User: The target is a gamma-glutamylcyclotransferase AIG2-like domain-containing protein from a Deltaproteobacteria bacterium: MAERHPQDGDWIAFYGSLMRGQDGLGGLGIGDRLRFAGPCVLTGELYGRGHYPGLRHGDGRVAGELFALLDARVIETLDEFEGFDRNRPRDSLYLREYLPLALPENTSAWVYVYNYVPDAADRIPSGDWRAHLEARGTATK
The starting design is a 93-residue minibinder: MSRFELAKLEKELAKILPELTRELERILEKKSGGKSSRKERQRIFEQKVAYIKAKLRQVKRRILKSNYSSSDISSILEDLYEELKRDIEKLAR

This is the structural model for those sequences.
Amino acid sequence: MAERHPQDGDWIAFYGSLMRGQDGLGGLGIGDRLRFAGPCVLTGELYGRGHYPGLRHGDGRVAGELFALLDARVIETLDEFEGFDRNRPRDSLYLREYLPLALPENTSAWVYVYNYVPDAADRIPSGDWRAHLEARGTATK
Amino acid sequence: MSRFELAKLEKELAKILPELTRELERILEKKSGGKSSRKERQRIFEQKVAYIKAKLRQVKRRILKSNYSSSDISSILEDLYEELKRDIEKLAR
Repeated sequence: MAERHPQDGDWIAFYGSLMRGQDGLGGLGIGDRLRFAGPCVLTGELYGRGHYPGLRHGDGRVAGELFALLDARVIETLDEFEGFDRNRPRDSLYLREYLPLALPENTSAWVYVYNYVPDAADRIPSGDWRAHLEARGTATK
Repeated sequence: MSRFELAKLEKELAKILPELTRELERILEKKSGGKSSRKERQRIFEQKVAYIKAKLRQVKRRILKSNYSSSDISSILEDLYEELKRDIEKLAR
């Protein structure tokens, strides 16, 4: 079966640095190549990795944001940022996968899935990276 | 440094250790048919991994205390990777 490739109009879901208000889309210079479509919910388990999160497969819920790829070539910039190398997937920091979302129903999107083995103690039980950062900002002061 | 810039730096650093560890394992496994024992190869592995980790922490601290541009940071990380790789490759001689 042929592997799906990113195309203009495809959905992509972000749950970390590339969500709105997190500076990632601006920092990469790609904000005009994506269109925000609303919040989403991913199926999986969220872990903290210092200043970035990783989603692993699992039964949890992870808060995310859904975007349309207006220009699918932006995937090249995203893959570089996430450390996904399609020719060396076992060495990649994240894998880019096309996955069904928990919400909205009947919707699939590109998702960067964390490929390294995290420490169980780094689990973020809420599945909400934005809320996690807000709590950390208060607690670390 | 912004939170996004810190995340980007941390992602780039996170890739270095596993890649060099795999290369180190490959080099030490080639020596398994030679003169070195399994225990000696394990000792060397652990020593080099500890050294790599220390260098990554050192370079991270240097970057965090400075006002380097993104291109400067990329160059620093490339130089670090090549330095550590050359150090590992000396074991193959």
Where do they meet?

Advisor: The binder's first helix lies across target loops and helices. Binder Phe4 sits against target Asp23, Gly24, Gly27, Leu28 and Phe81. Binder Glu10 and Lys11 meet an aromatic patch around target His51 and Tyr52, and binder Arg22 reaches a charged edge at target Arg88 and Asp91. Nothing here is assayed: all structures and effects on binding are computed predictions.

User: Suppose someone swaps in p.Ala7Ile + p.Leu17Phe on the binder. Is that an upgrade?

Advisor: No, a predicted downgrade, so the starting design remains the running best. Binder Ala7 touches only target His51, while isoleucine also reaches Tyr52 and Phe81. Binder position 17 makes no lasting contact either way. Binder Lys11 loses target Tyr94, and binder Arg3 moves from target Leu133 to Asp23, suggesting that extra bulk shifts the helix.

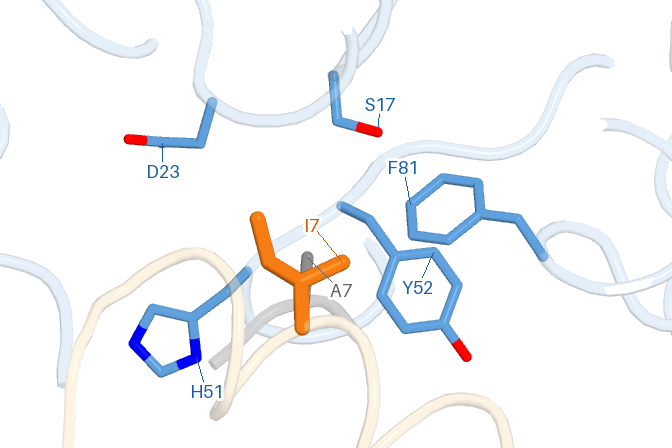
The p.Ala7Ile substitution, old side chain gray and new orange, with target Ser17, Asp23, His51, Tyr52 and Phe81 in blue. The close-ups each come from a single predicted structure, whose polar contacts are dashed; the text goes by what most predictions agree on, which may be fewer bonds.

User: Can I order p.Leu6Met + p.Glu10Met without worrying about losing binding?

Advisor: No, predicted binding drops sharply. In the running best, binder Leu6 leans on target His51, and binder Glu10 hydrogen-bonds to that histidine's side chain and backbone. Methionine cannot replace the carboxylate's bonds, which may explain the drop, but the mutant cannot be placed reliably on the target.

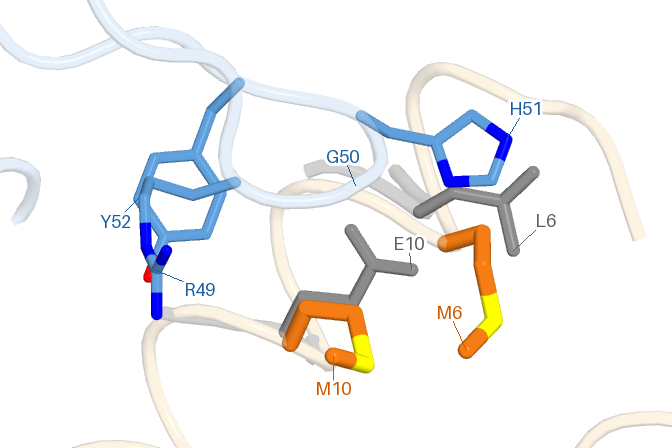
The p.Leu6Met + p.Glu10Met mutant overlaid on the earlier pose, with target Gly50, His51 and Tyr52.

User: Is p.Phe4Ser + p.Glu10Lys + p.Lys11Pro predicted to bind more strongly?

Advisor: No, it appears far weaker, with no dependable bound arrangement. Serine removes the ring at binder position 4, and lysine reverses the charge at 10. Proline removes binder Lys11's salt bridge to target Glu82 and tends to break helices. Any of these could be damaging.

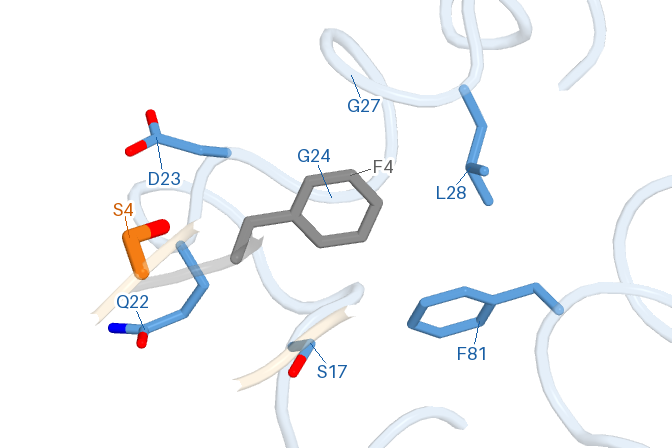
The p.Phe4Ser substitution overlaid on the earlier pose, with target Gly24, Gly27, Leu28 and Phe81.

User: Classify binding for p.Phe4Leu + p.Lys11Arg + p.Ala14Met as increased, decreased or unchanged.

Advisor: Greatly decreased in the prediction, and the new contacts are uncertain. Leucine is hydrophobic but lacks phenylalanine's flat face. Binder Lys11 lies among target Tyr52, Phe81, Leu93 and Tyr94, where arginine's broader tip may fit poorly despite keeping the charge. Methionine adds bulk where binder Ala14 only grazes the surface.

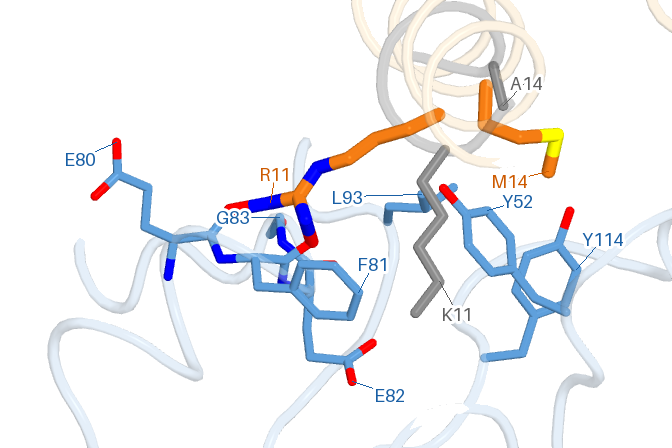
The p.Lys11Arg + p.Ala14Met substitutions with target Tyr52, Phe81, Glu82 and Leu93.

User: Does p.Ala7Val + p.Ala14Leu weaken binding?

Advisor: Yes, severely, according to the model. Binder Ala7 rests on target His51, and binder Ala14 skims target Tyr52, Leu93 and Tyr116. Enlarging both may hold the helix off the surface, though there is no trustworthy mutant complex to confirm it.

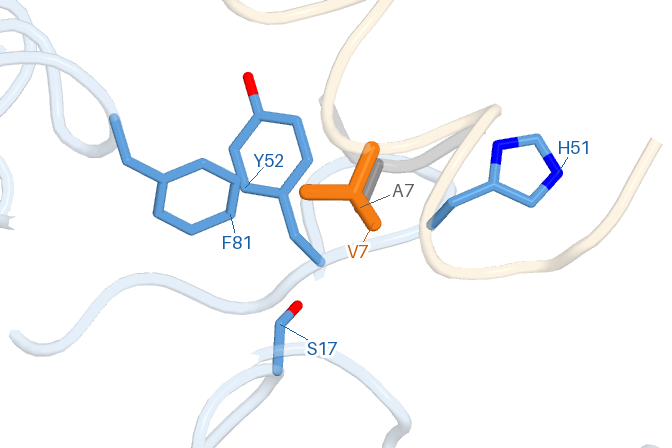
The p.Ala7Val substitution with target Ser17, His51, Tyr52 and Phe81.

User: For deciding what to keep, should p.Phe4Ser + p.Leu6Thr bind worse than the running best?

Advisor: Yes, it is predicted to be far worse, and its position on the target is unresolved. Small polar residues replace the hydrophobic ones covering target Leu28, Phe81 and His51. Lost burial is a plausible cause, and threonine also favors helices less than leucine does.

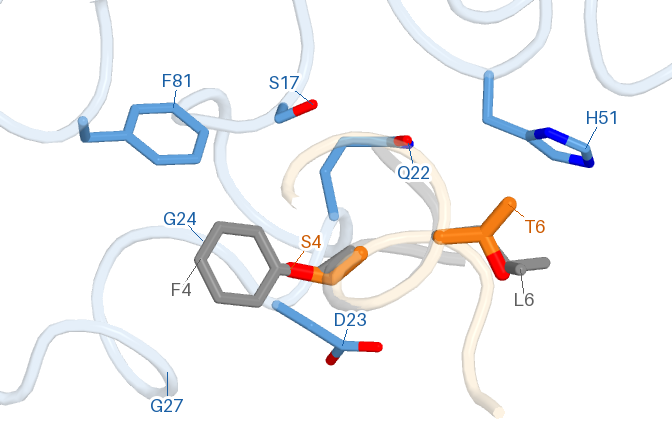
The p.Phe4Ser + p.Leu6Thr mutant overlaid on the earlier pose, with target Gly24, Gly27, His51 and Phe81.

User: Would swapping in p.Phe4Arg + p.Lys11Arg be an upgrade?

Advisor: No, a large predicted downgrade, with no convincing placement. Arginine at binder position 4 brings charge to the mostly nonpolar patch around target Leu28 and Phe81. At binder position 11 it could in principle still pair with target Glu82, but its shape may not suit the surrounding rings.

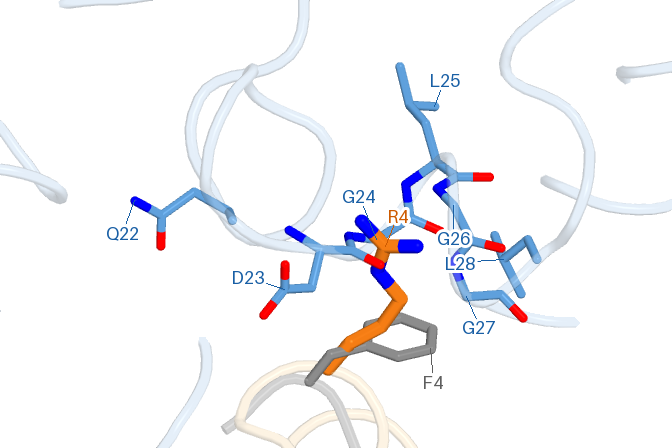
The p.Phe4Arg substitution overlaid on the earlier pose, with target Asp23, Gly24, Gly27 and Leu28.

User: Can I order p.Arg3Glu + p.Lys11Phe + p.Lys15Ser without risking binding?

Advisor: No, binding is expected to fall steeply. Binder Arg3 touches target Leu133, binder Lys11 pairs with target Glu82, and binder Lys15 lies against target Leu93. All three positive charges go, and phenylalanine cannot supply the salt bridge. The mutant complex is too uncertain to show which loss matters.

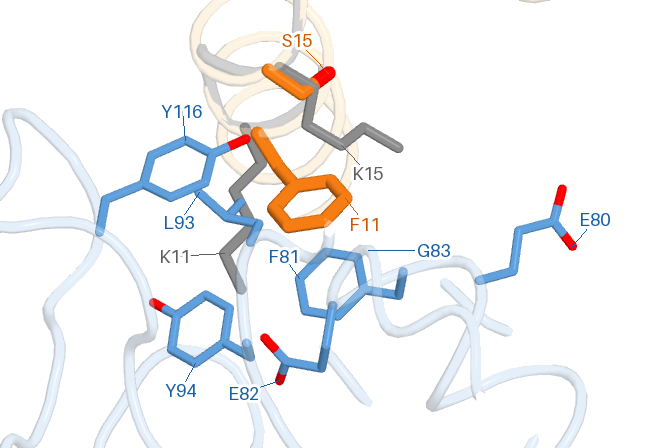
The p.Lys11Phe + p.Lys15Ser substitutions overlaid on the earlier pose, with target Phe81, Glu82, Leu93 and Tyr94.

User: Is p.Leu6Ile + p.Pro18Val predicted to bind more strongly?

Advisor: Yes, it appears far stronger and becomes the running best. Binder Ile6 keeps the contact with target His51. Binder Val18 retains proline's contact with target Tyr116 and adds Asp91. Binder Phe4 gains target Ser17, binder Ala14 settles against target Leu93, and binder Lys15 gains a hydrogen bond to the backbone of target Glu80. Replacing proline restores a backbone NH and may let the whole helix seat better, though neither substitution is tested alone.

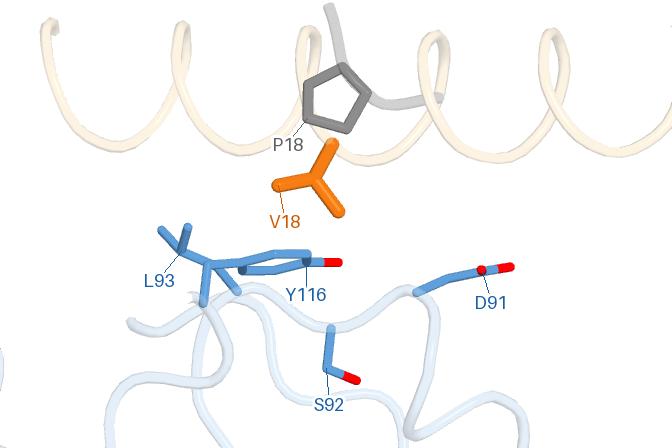
The p.Pro18Val substitution with target Asp91, Ser92, Leu93 and Tyr116.

User: On that background, is binding increased, decreased or unchanged by p.Glu10Phe + p.Lys15Gln?

Advisor: Decreased, by a wide predicted margin, with no reliable bound structure. Phenylalanine cannot reproduce binder Glu10's hydrogen bonds to target His51. Binder Lys15 bonds to the backbone of target Glu80 and Phe81, which the shorter, neutral glutamine may reach less well.

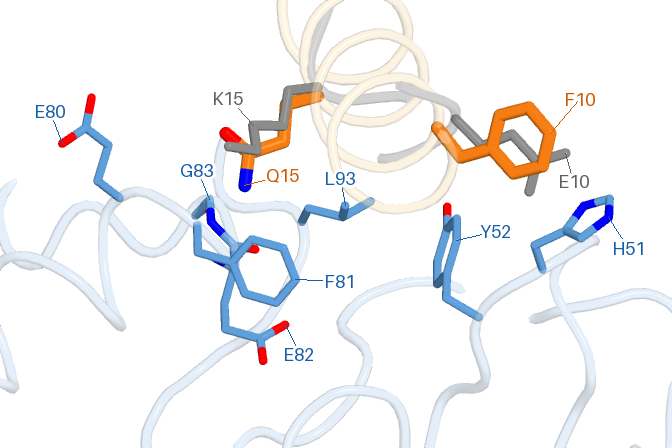
The p.Glu10Phe + p.Lys15Gln mutant overlaid on the earlier pose, with target His51, Tyr52, Glu80 and Phe81.

User: Does p.Arg3Asn + p.Glu10Tyr + p.Arg22Tyr weaken binding?

Advisor: Yes, modelled binding is much weaker. Binder Asn3 loses target Leu133. Binder Tyr10 still touches target His51 and Tyr52, but without the hydrogen bonds. Binder Tyr22 lies against target Arg88 and Asp91, giving up the salt bridge to the latter. Aromatic packing seems a poor replacement for these polar pairings.

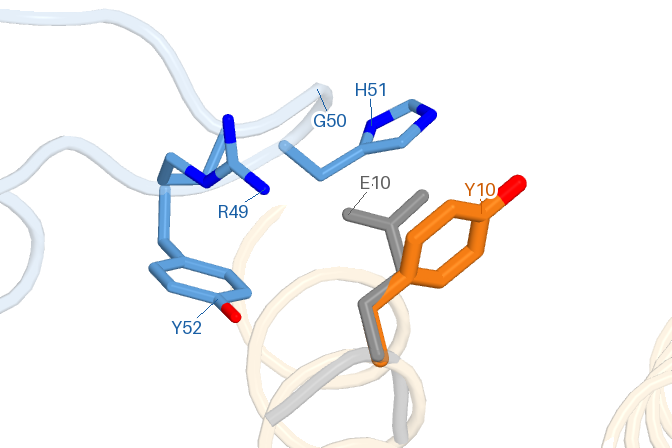
The p.Glu10Tyr substitution with target Arg49, Gly50, His51 and Tyr52.

User: Should p.Ser36Leu + p.Ser66Gly + p.Glu89Arg bind worse than the running best?

Advisor: No, it is predicted to be about the same, and it is not carried forward. Binder positions 36 and 66 are in loops, and 89 is in the third helix. None steadily contacts the target before or after, which fits the outcome.

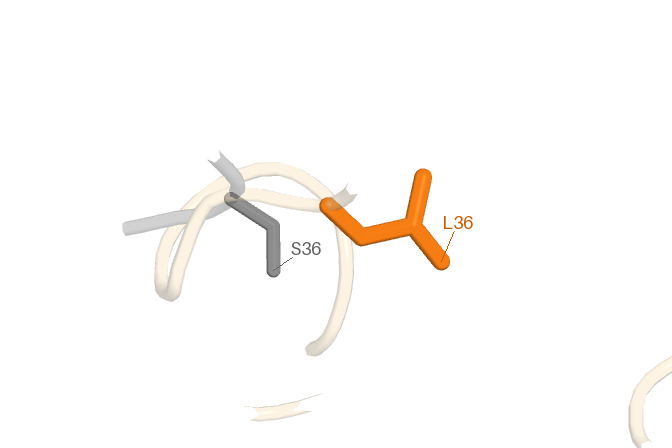
The p.Ser36Leu substitution, with no target residue near enough to draw.

User: Suppose the mutant is p.Ala14Ser + p.Val18Ala + p.Arg26Met. Is that an upgrade?

Advisor: No, a major computed downgrade. Binder Ser14 keeps target Leu93 and adds a hydrogen bond to target Tyr52. However, binder Ala18 keeps only target Tyr116, losing Asp91, and binder Met26 loses arginine's salt bridge to that same aspartate. The new bond apparently cannot make up for these losses.

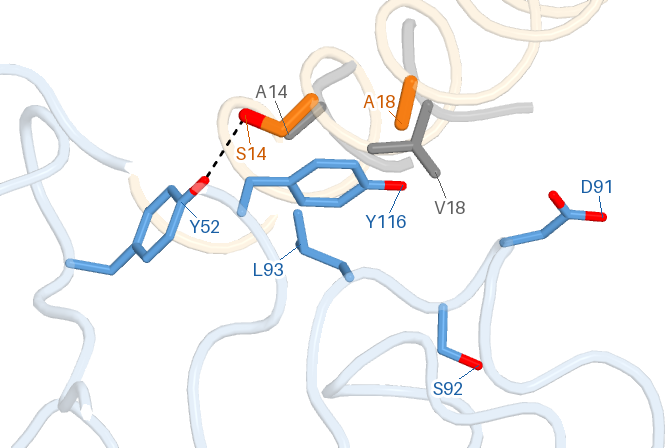
The p.Ala14Ser + p.Val18Ala substitutions with target Tyr52, Asp91, Leu93 and Tyr116.

User: Can I order p.Glu10Ala + p.Lys15Leu + p.Arg22Phe and expect binding to hold?

Advisor: No, the prediction is a large drop, with no settled placement. The original side chains bond to target His51, the backbone of Glu80 and Phe81, and Asp91, respectively. Their nonpolar replacements cannot, which probably loosens the helix along its length.

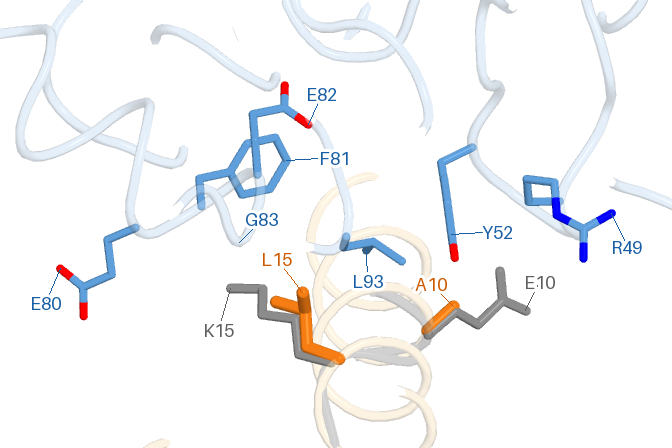
The p.Glu10Ala + p.Lys15Leu substitutions overlaid on the earlier pose, with target Tyr52, Glu80, Phe81 and Leu93.

User: Is p.Arg3Leu + p.Leu17Phe + p.Glu19Ser predicted to bind more strongly?

Advisor: Yes, it appears stronger and becomes the running best. Binder Leu3 trades target Leu133 for Gln22 and His51, while binder Phe4 trades target Asp23 for Leu18. Binder Ser19 gives up glutamate's salt bridge to target Arg88 but removes a negative charge near target Asp91, and binder Arg22 gains a hydrogen bond to the backbone of target Arg90. Binder Phe17 has no steady target partner. Better packing or less repulsion could be responsible, but their shares cannot be separated.

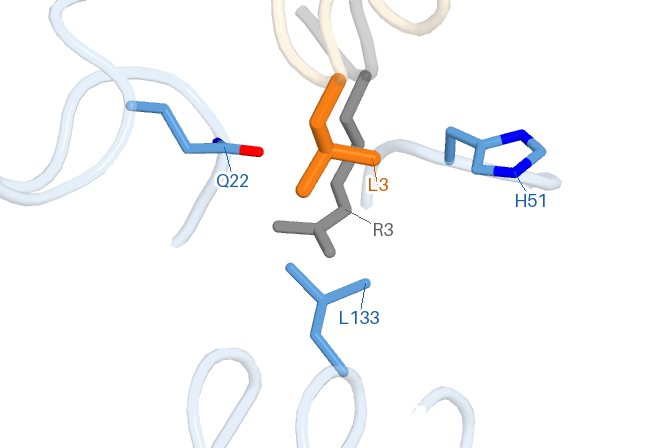
The p.Arg3Leu substitution with target Gln22, His51 and Leu133.

User: Classify the effect of adding p.Ala7Ile + p.Ser36Leu.

Advisor: Predicted binding is greatly decreased. Binder Ile7 keeps target His51 and adds Tyr52, but binder Leu3 loses target Gln22, and binder Phe4 slips from target Ser17 and Leu18 toward Asp23. Binder position 36 stays off the interface. Crowding at binder position 7 is the likelier cause, since every mutant enlarging it fares worse, although always alongside another substitution.

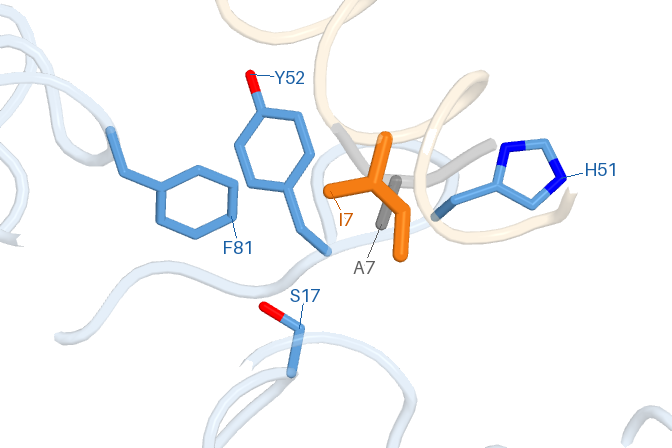
The p.Ala7Ile substitution with target Ser17, His51, Tyr52 and Phe81.

User: Which design is best overall?

Advisor: It carries p.Arg3Leu + p.Leu6Ile + p.Leu17Phe + p.Pro18Val + p.Glu19Ser, has a confidently modelled interface, and is predicted to bind far better than the start: MSLFEIAKLEKELAKIFVSLTRELERILEKKSGGKSSRKERQRIFEQKVAYIKAKLRQVKRRILKSNYSSSDISSILEDLYEELKRDIEKLAR

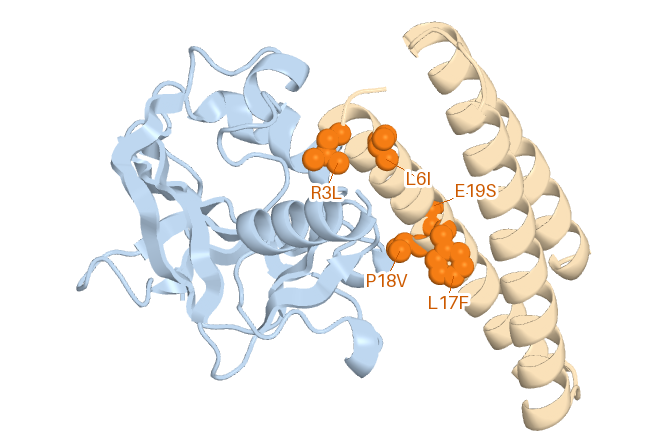
The final complex, target pale blue and binder pale orange, with side chains that differ from the start as orange spheres.

User: What does this target want from a binder?

Advisor: The predictions favor one helix combining close packing with specific polar bonds. Binder Phe4 supplies a ring for the patch around target Leu28 and Phe81, while aliphatic binder Leu3 and Ile6 and small Ala7 surround target His51. Binder Glu10 hydrogen-bonds to that histidine, binder Lys11 pairs with target Glu82, and binder Lys15 reaches the nearby target backbone. Farther along, they favor a small binder Ala14, with Val18, Arg22 and Arg26 gathered around target Asp91.

They disfavor bulk at binder positions 7 and 14, proline within this helix, and replacing Phe4, Glu10 or Lys11. Because the substitutions come in groups, these preferences are inferences, but added contacts alone do not reliably improve predicted binding when existing ones are lost.